# A nanobody against the helical face of a HEPN protein

Near the C-terminus of the target, a bacterial HEPN domain-containing protein, a valine lay beside a phenylalanine on a helical surface rich in lysine and glutamate. The starting nanobody met this surface with its three complementarity-determining regions (CDRs) and part of its framework.

Target sequence: MKESLQSLIDKASRSLKAAERLLEERDFDFSASRSYYAMFYMAEALLFSKGLSFSKHSAVISAFYEYFVKPGIFPKELHQAFHHAFEQRQEGEYGFTRPFPEEEAQALLQKAKEFVEELKAHLVKGF

Starting nanobody, numbered sequentially along its chain: EVQLVESGGGLVQAGGSLRLSCVASGIIDSSDVLAWYRQPPGNERDWVATISRRRTDYADSVKGRFTVSRDNAKNTLYLQMNSLEPEDTATYYCWDLDQAIWGQGTLVTVSS

Here is the predicted structure of the unmutated complex.
């Protein structure tokens, strides 16, 4: 239980570091993908701390809203950023004819950093 | 491997102040979230304060009296405790979320 939670937190942190390196290397679509996964793993960690896990990405995003945004624990902007990153990941995978913009990758990374920090700060209150 | 060691606890009269320290054996600058907890005698552990890269948060019972800070050059987390009350009596622990480790604790006793 505790080891699985820490594994998800570690994956979130490592994904942020990877997104940063990819951004610096101008691999913007890969940076955006890692930014999304940072948010995804952190949301999974938070849900796991409540005894919840899901097999689908969309279920994780919906559960984050239902359990943490709808009750007012986090602002709607965090869910919007998470959902936006999910949509950008799907579009990037299907739209290889259009280069992913640098500014979009930068914005996603910044949102992912904020998302991960906010969720970590909340998670630590329940230990 | 990182280890955390708390210090600065002791006996203090109500209304007094103490500054707790938590020294890390590794580099705490790599940690996004650090926290203080306390465990009153015979009771469960309670969250006290959190410091992340962008903000600090406090339990309602300590707001305005306690201040958390970090000094990355010294690998040290601090808890400044002012206007201490007998209900603040507890063993105080620091926590590094990213390393998943606790310190051994430092006892604070506030007498009336």
């Amino acid at each position: 239980m505790k080891e699985s939670l820490q594994s998800l937190i570690d994956k979130a942190s490592r994904s942020l570091k990877a997104a940063e390196r990819l951004l610096e290397e101008r691999d913007f679509d890969f940076s955006a993908s890692r930014s999304y996964y940072a948010m995804f793993y952190m949301a999974e960690a938070l849900l796991f701390s409540k005894g919840l896990s899901f097999s689908k990405h969309s279920a994780v995003i919906s559960a984050f809203y239902e359990y943490f945004v709808k009750p007012g624990i986090f602002p709607k902007e965090l869910h919007q950023a998470f959902h936006h990153a999910f949509e950008q990941r799907q579009e990037g995978e299907y739209g290889f004819t259009r280069p992913f913009p640098e500014e979009e990758a930068q914005a996603l990374l910044q949102k992912a950093k904020e998302f991960v920090e906010e969720l970590k700060a909340h998670l630590v209150k329940g230990f | 491997e990182v280890q955390l060691v708390e210090s600065g606890g002791g006996l203090v009269q109500a209304g007094g102040s103490l500054r707790l320290s938590c020294v890390a054996s590794g580099i705490i600058d790599s940690s996004d979230v650090l926290a203080w907890y306390r465990q009153p005698p015979g009771n469960e552990r309670d969250w006290v304060a959190t410091i992340s890269r962008r903000r600090t948060d406090y339990a309602d019972s300590v707001k305005g009296r306690f201040t958390v800070s970090r000094d990355n050059a010294k690998n040290t987390l601090y808890l400044q405790m002012n206007s201490l009350e007998p209900e603040d009596t507890a063993t105080y622990y620091c926590w590094d979320l990213d390393q998943a480790i606790w310190g051994q604790g430092t006892l604070v006793t506030v007498s009336s």

Each candidate was made from the best design so far, the incumbent, and compared with it. However plausible, all structures and binding effects described here were computed rather than measured.

## CDR1 and CDR2 along the last helix

The first candidate carried Val33Asp in CDR1, where the valine rested against target Lys120, Ala121 and Val124. On evaluation, it was predicted to bind far more weakly than the starting design. No reliable pose emerged, probably because a carboxylate would have to shed water to enter this largely nonpolar contact.

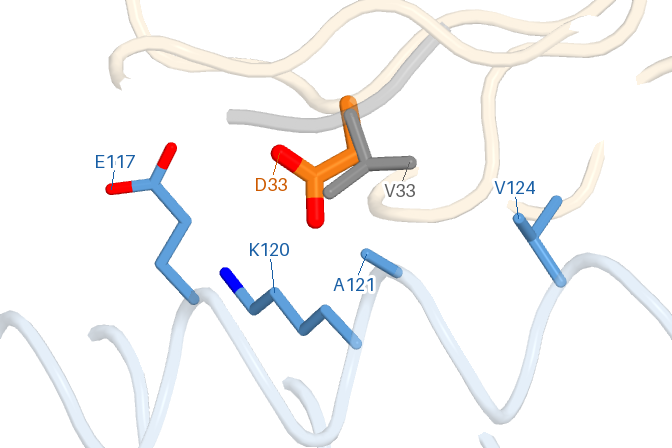
Val33Asp overlaid on the earlier pose, with the old side chain gray, the new one orange, and target Glu117, Lys120, Ala121 and Val124 blue. These views use one predicted model apiece and draw its polar contacts as dashes; some don't hold up in repeat predictions, and the text doesn't count them.

Ser52Glu replaced a CDR2 serine that touched target Glu117 and hydrogen-bonded to it. Predicted affinity fell sharply relative to the incumbent. The candidate could not be placed with confidence, and a longer, negative side chain facing another glutamate was the likely cause.

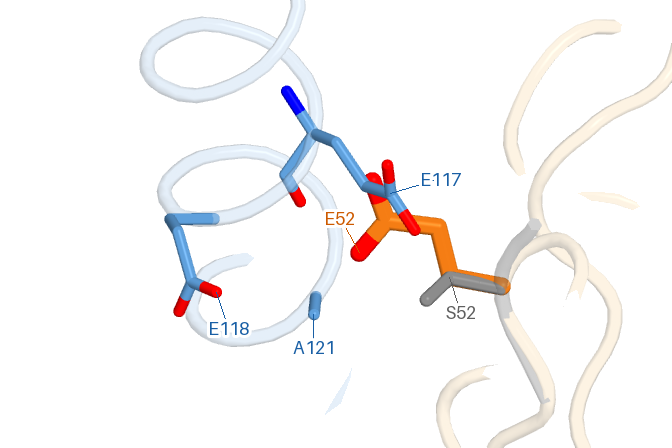
Ser52Glu overlaid on the earlier pose, near target Glu117, Glu118 and Ala121.

## CDR3 between the helices

Leu97Ile altered a residue that packed against target Ile9, Lys120 and Phe127 while its backbone hydrogen-bonded to target Gln6. The model indicated improved binding, and this candidate became the incumbent. Isoleucine kept those contacts and also reached target Leu123 and Val124, suggesting that branching nearer the backbone fitted this hydrophobic patch better.

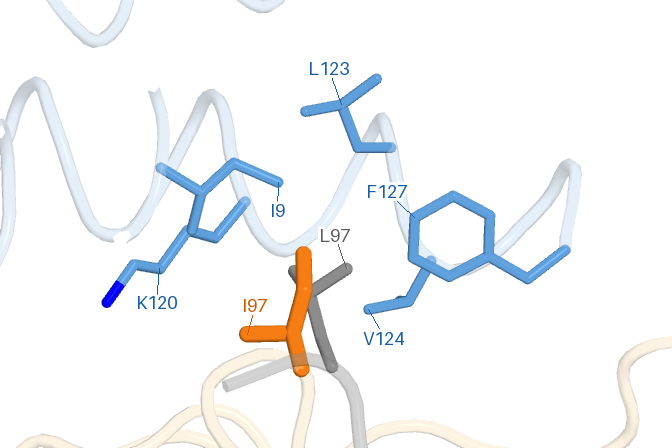
Leu97Ile among target Ile9, Lys120, Leu123, Val124 and Phe127.

Ile97Gln put an amide into the same patch, between target Ile9 and Val124. In the calculations, it appeared to compromise binding severely. No dependable pose was found, plausibly because the nonpolar surroundings could not satisfy the amide's hydrogen bonds.

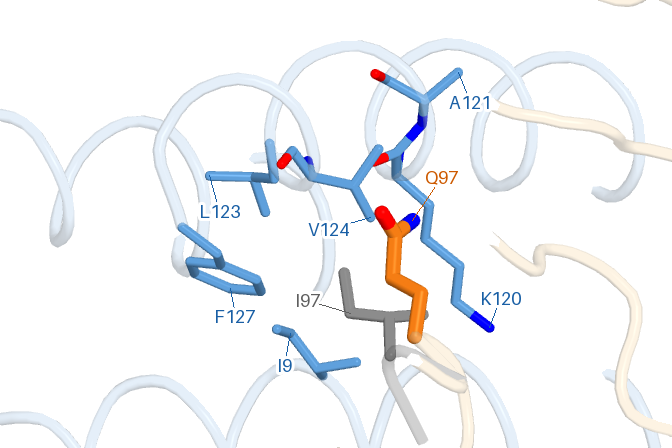
Ile97Gln overlaid on the earlier pose, near target Ile9, Lys120, Leu123, Val124 and Phe127.

Ile97Pro exchanged that same isoleucine for a compact ring. After the change, the nanobody was expected to bind more loosely, so isoleucine stayed. Proline kept the backbone bond to target Gln6 and touched target Lys120 and Val124, but lost Ile9, Leu123 and Phe127. Its shorter reach apparently cost more than was gained from a salt bridge between binder Asp32 and target Lys120.

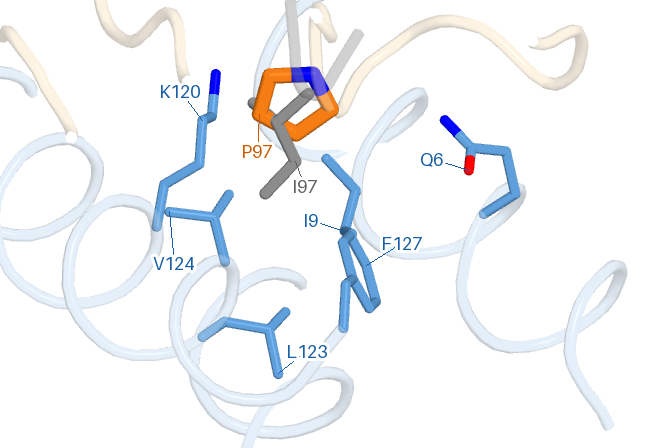
Ile97Pro with target Gln6, Ile9, Lys120, Leu123, Val124 and Phe127.

Asp98Ala removed a carboxylate that hydrogen-bonded to target Ser13 and formed a salt bridge with target Lys120. With alanine introduced, the computed verdict was a large impairment. The complex had no trustworthy pose, which suggested that these polar links, impossible for a methyl group, helped anchor CDR3.

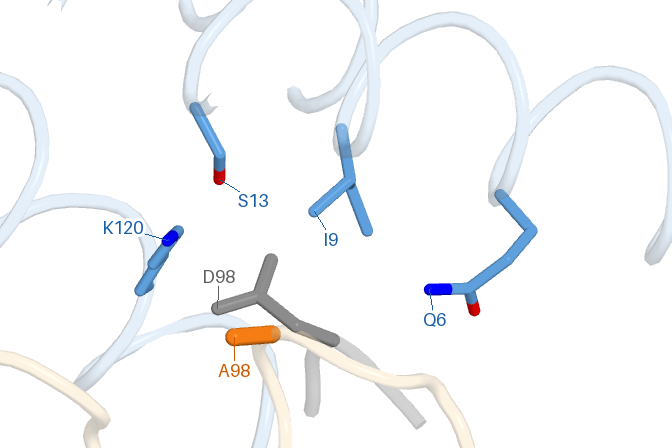
Asp98Ala overlaid on the earlier pose, near target Gln6, Ile9, Ser13 and Lys120.

## CDR2 and its neighbouring loops

Ser52Thr added a methyl group to the serine that hydrogen-bonded to target Glu117. This candidate was predicted to bind more strongly and became the incumbent. Threonine still lay against Glu117, but its hydrogen bond was absent, as was one from the backbone of binder Arg54. The contacts did not explain the gain.

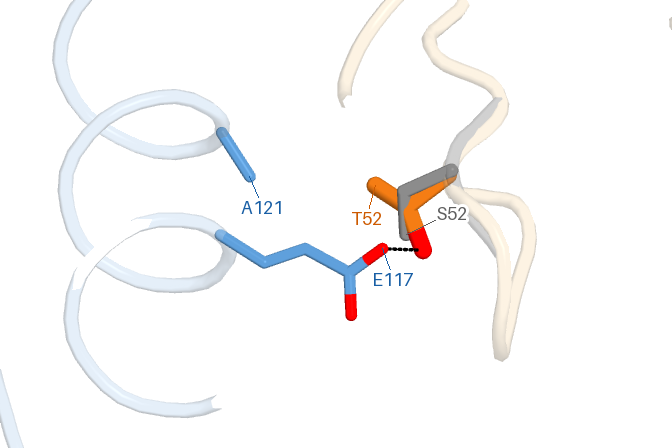
Ser52Thr beside target Glu117 and Ala121.

Thr50Phe enlarged a CDR2 residue that rested on target Val124. Computed affinity was roughly maintained, and the incumbent stayed. The ring lay against target Ala121 and Lys125 instead. Binder Asp32 gained contact with target Lys120, while binder Val33 and Ala35 lost target Glu117 and Val124, respectively. One set of contacts seemed to have been traded for another.

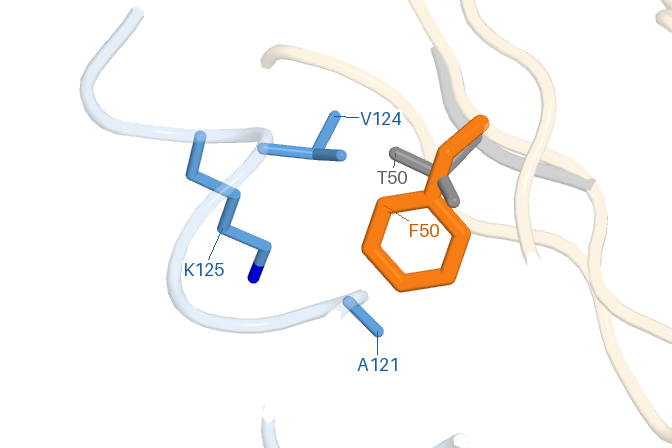
Thr50Phe beside target Ala121, Val124 and Lys125.

One candidate combined Thr52Tyr, Asp98Lys and Ala100Asn. The threonine had touched target Glu117, the aspartate had engaged target Ser13 and Lys120, and the CDR3 alanine had no consistent partner. The model returned greatly impaired binding, with no reliable pose. Repulsion between the new lysine and target Lys120 was plausible, as was crowding by tyrosine, but the effects could not be separated.

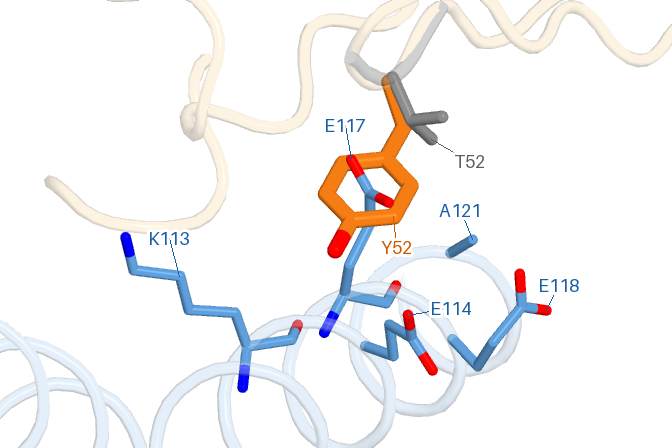
Thr52Tyr overlaid on the earlier pose, near target Glu114, Glu117, Glu118 and Ala121.

Asp32Asn, Arg53Val and Arg55Gly also came together. Binder Asp32 had grazed target Glu117, the backbone of binder Arg53 had hydrogen-bonded to it, and binder Arg55 had paired with target Glu118. As modelled, the combination appeared to weaken binding. Valine preserved the backbone bond, whereas asparagine and glycine made no lasting contact. The lost salt bridge was a reasonable suspect, though it was not tested alone.

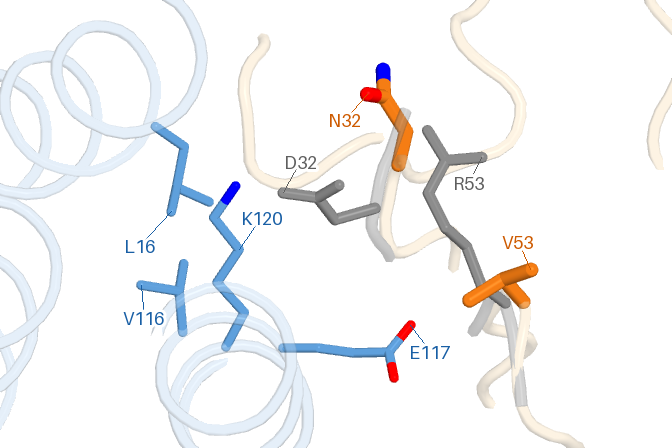
Arg53Val and Asp32Asn with target Leu16, Val116, Glu117 and Lys120.

The next candidate joined Ser31Asp, Thr50Val and Arg53Val. The CDR1 serine had no regular partner, the threonine touched target Val124, and the arginine's backbone bonded to target Glu117. After these changes the nanobody was expected to bind more tightly, and all three were carried forward.

Binder Val50 covered target Ala121 as well as Val124, which gained contact with binder Trp47 and lost it with binder Val33. Binder Val53 only brushed target Glu117, but binder Arg54 regained its backbone bond there. Better nonpolar packing may have outweighed the approach of binder Asp31 to the like-charged target Glu20, although no single change could be credited.

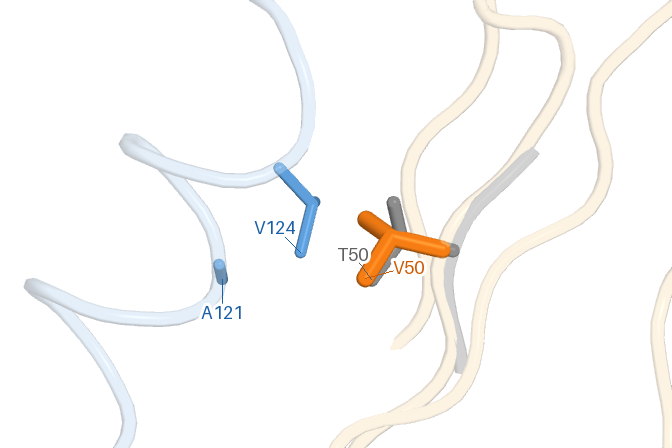
Thr50Val beside target Ala121 and Val124.

## Around the end of the last helix

Asp57Glu lengthened the CDR2 side chain that formed a salt bridge with target Lys125. The computed verdict was essentially no change, and aspartate was retained. The bridge persisted while binder Trp47 lost contact with target Val124. The flexible lysine could apparently accommodate either acid.

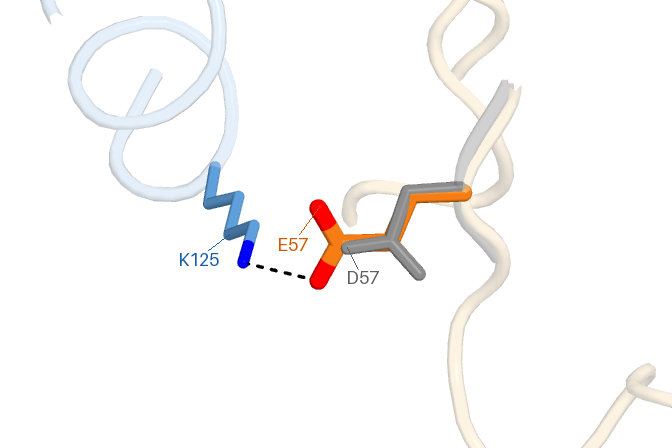
Asp57Glu opposite target Lys125.

Ala35Phe replaced a CDR1 methyl group that sat against target Val124. This candidate was predicted to bind far more weakly than the incumbent. It could not be confidently positioned, probably because the close approach to the helix left no room for a ring.

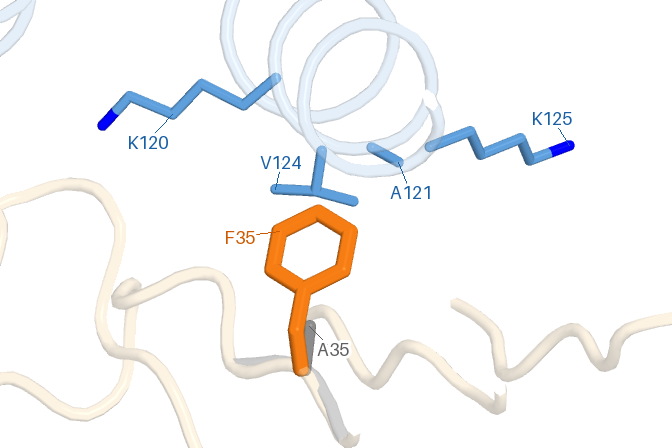
Ala35Phe overlaid on the earlier pose, near target Lys120, Ala121, Val124 and Lys125.

Asp29Asn, Val50Thr and Asp57Tyr were applied together. The aspartates had formed salt bridges with target Lys17 and Lys125, respectively, and the valine had covered target Ala121 and Val124. Predicted affinity decreased steeply. Asparagine only skimmed target Lys17, and threonine scarcely reached target Val124, which also lost binder Ala35. Tyrosine hydrogen-bonded to target Glu118 and touched Ala121, while binder Val53 gained a backbone bond to target Glu117. These additions seemingly could not repay the combined loss of charge pairing and packing.

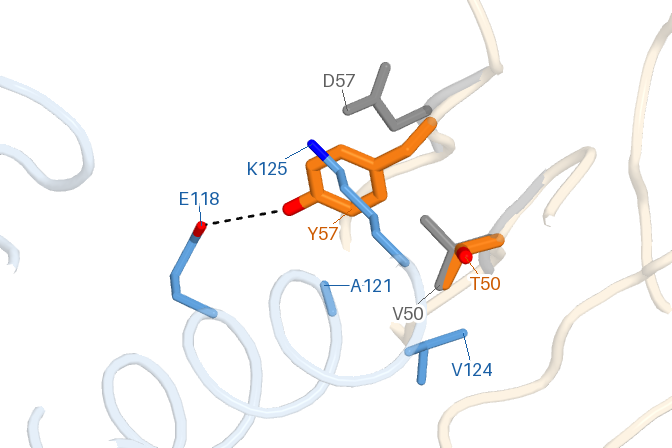
Val50Thr and Asp57Tyr with target Glu118, Ala121, Val124 and Lys125.

## The polar flanks

Arg54Leu changed a CDR2 residue that lay along target Glu114 and Glu117, holding the latter by a salt bridge and a backbone hydrogen bond. The model indicated impaired binding. Leucine kept only the contact with Glu114. Binder Val53 settled against target Glu117, and binder Asp31 brought a like charge near it. This acidic stretch appeared to prefer a positive partner.

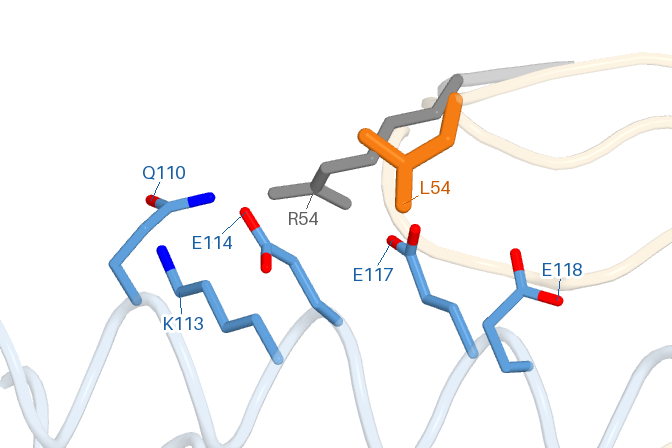
Arg54Leu with target Gln110, Lys113, Glu114, Glu117 and Glu118.

Asp98Tyr returned to the CDR3 aspartate linking target Ser13 and Lys120. In the calculations, it appeared to compromise binding, and the incumbent stood. Tyrosine hydrogen-bonded to both partners and packed against target Ile9 and Asp10, but the salt bridge was gone. Binder Ile97 and Ala100 also lost target Gln6, and binder Val33 replaced Trp47 against target Val124. The hydrogen bonds may explain why tyrosine cost less than alanine had.

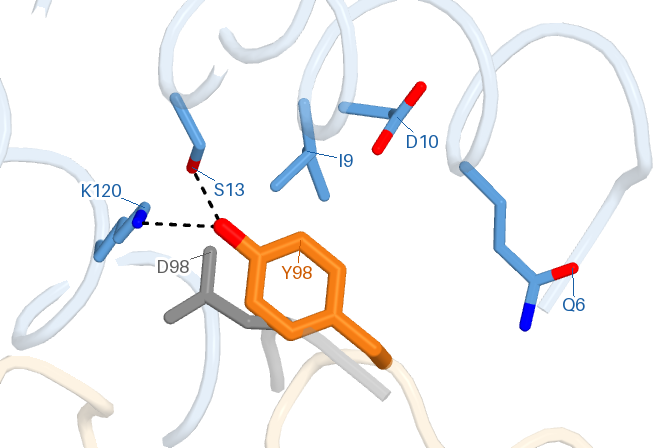
Asp98Tyr with target Gln6, Ile9, Asp10, Ser13 and Lys120.

## The interface as a whole

The best design carried Ser31Asp, Thr50Val, Ser52Thr, Arg53Val and Leu97Ile, and was predicted to bind far better than the start, in a confidently modelled pose.

Final sequence: EVQLVESGGGLVQAGGSLRLSCVASGIIDSDDVLAWYRQPPGNERDWVAVITVRRTDYADSVKGRFTVSRDNAKNTLYLQMNSLEPEDTATYYCWDIDQAIWGQGTLVTVSS

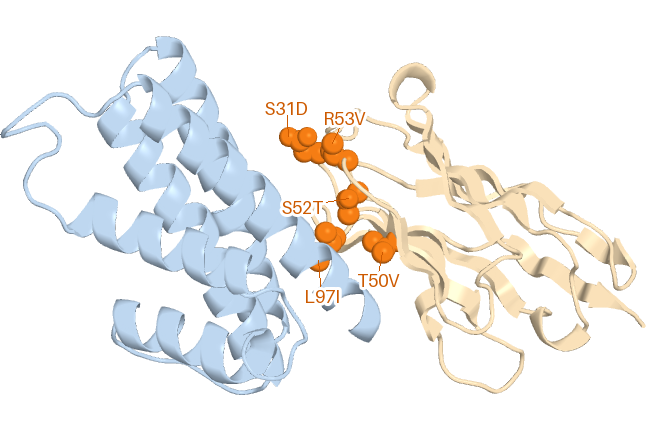
The final complex, with the target pale blue, the binder pale orange and side chains differing from the start as orange spheres.

The predictions favored a closely fitted nonpolar centre over target Ile9, Ala121, Val124 and Phe127 and the stem of Lys120. On the binder, this meant isoleucine at 97, valine at 33 and a small residue at 35. Position 50 was more tolerant, with valine supported only in combination. Binder Tyr37, Trp47 and Trp95 completed this surface but were never varied.

Around that centre, the predictions favored complementary charges, most clearly binder Asp98 against target Lys120 and binder Arg54 against target Glu117. Combined changes also pointed to binder Arg55, Asp29 and an acid at 57, facing target Glu118, Lys17 and Lys125, respectively. Binder position 52 did best with small, neutral threonine. The changes to avoid were an acid at 33 or 52, an amide or proline at 97, a bulky ring at 35, and loss of the charges at 54 and 98.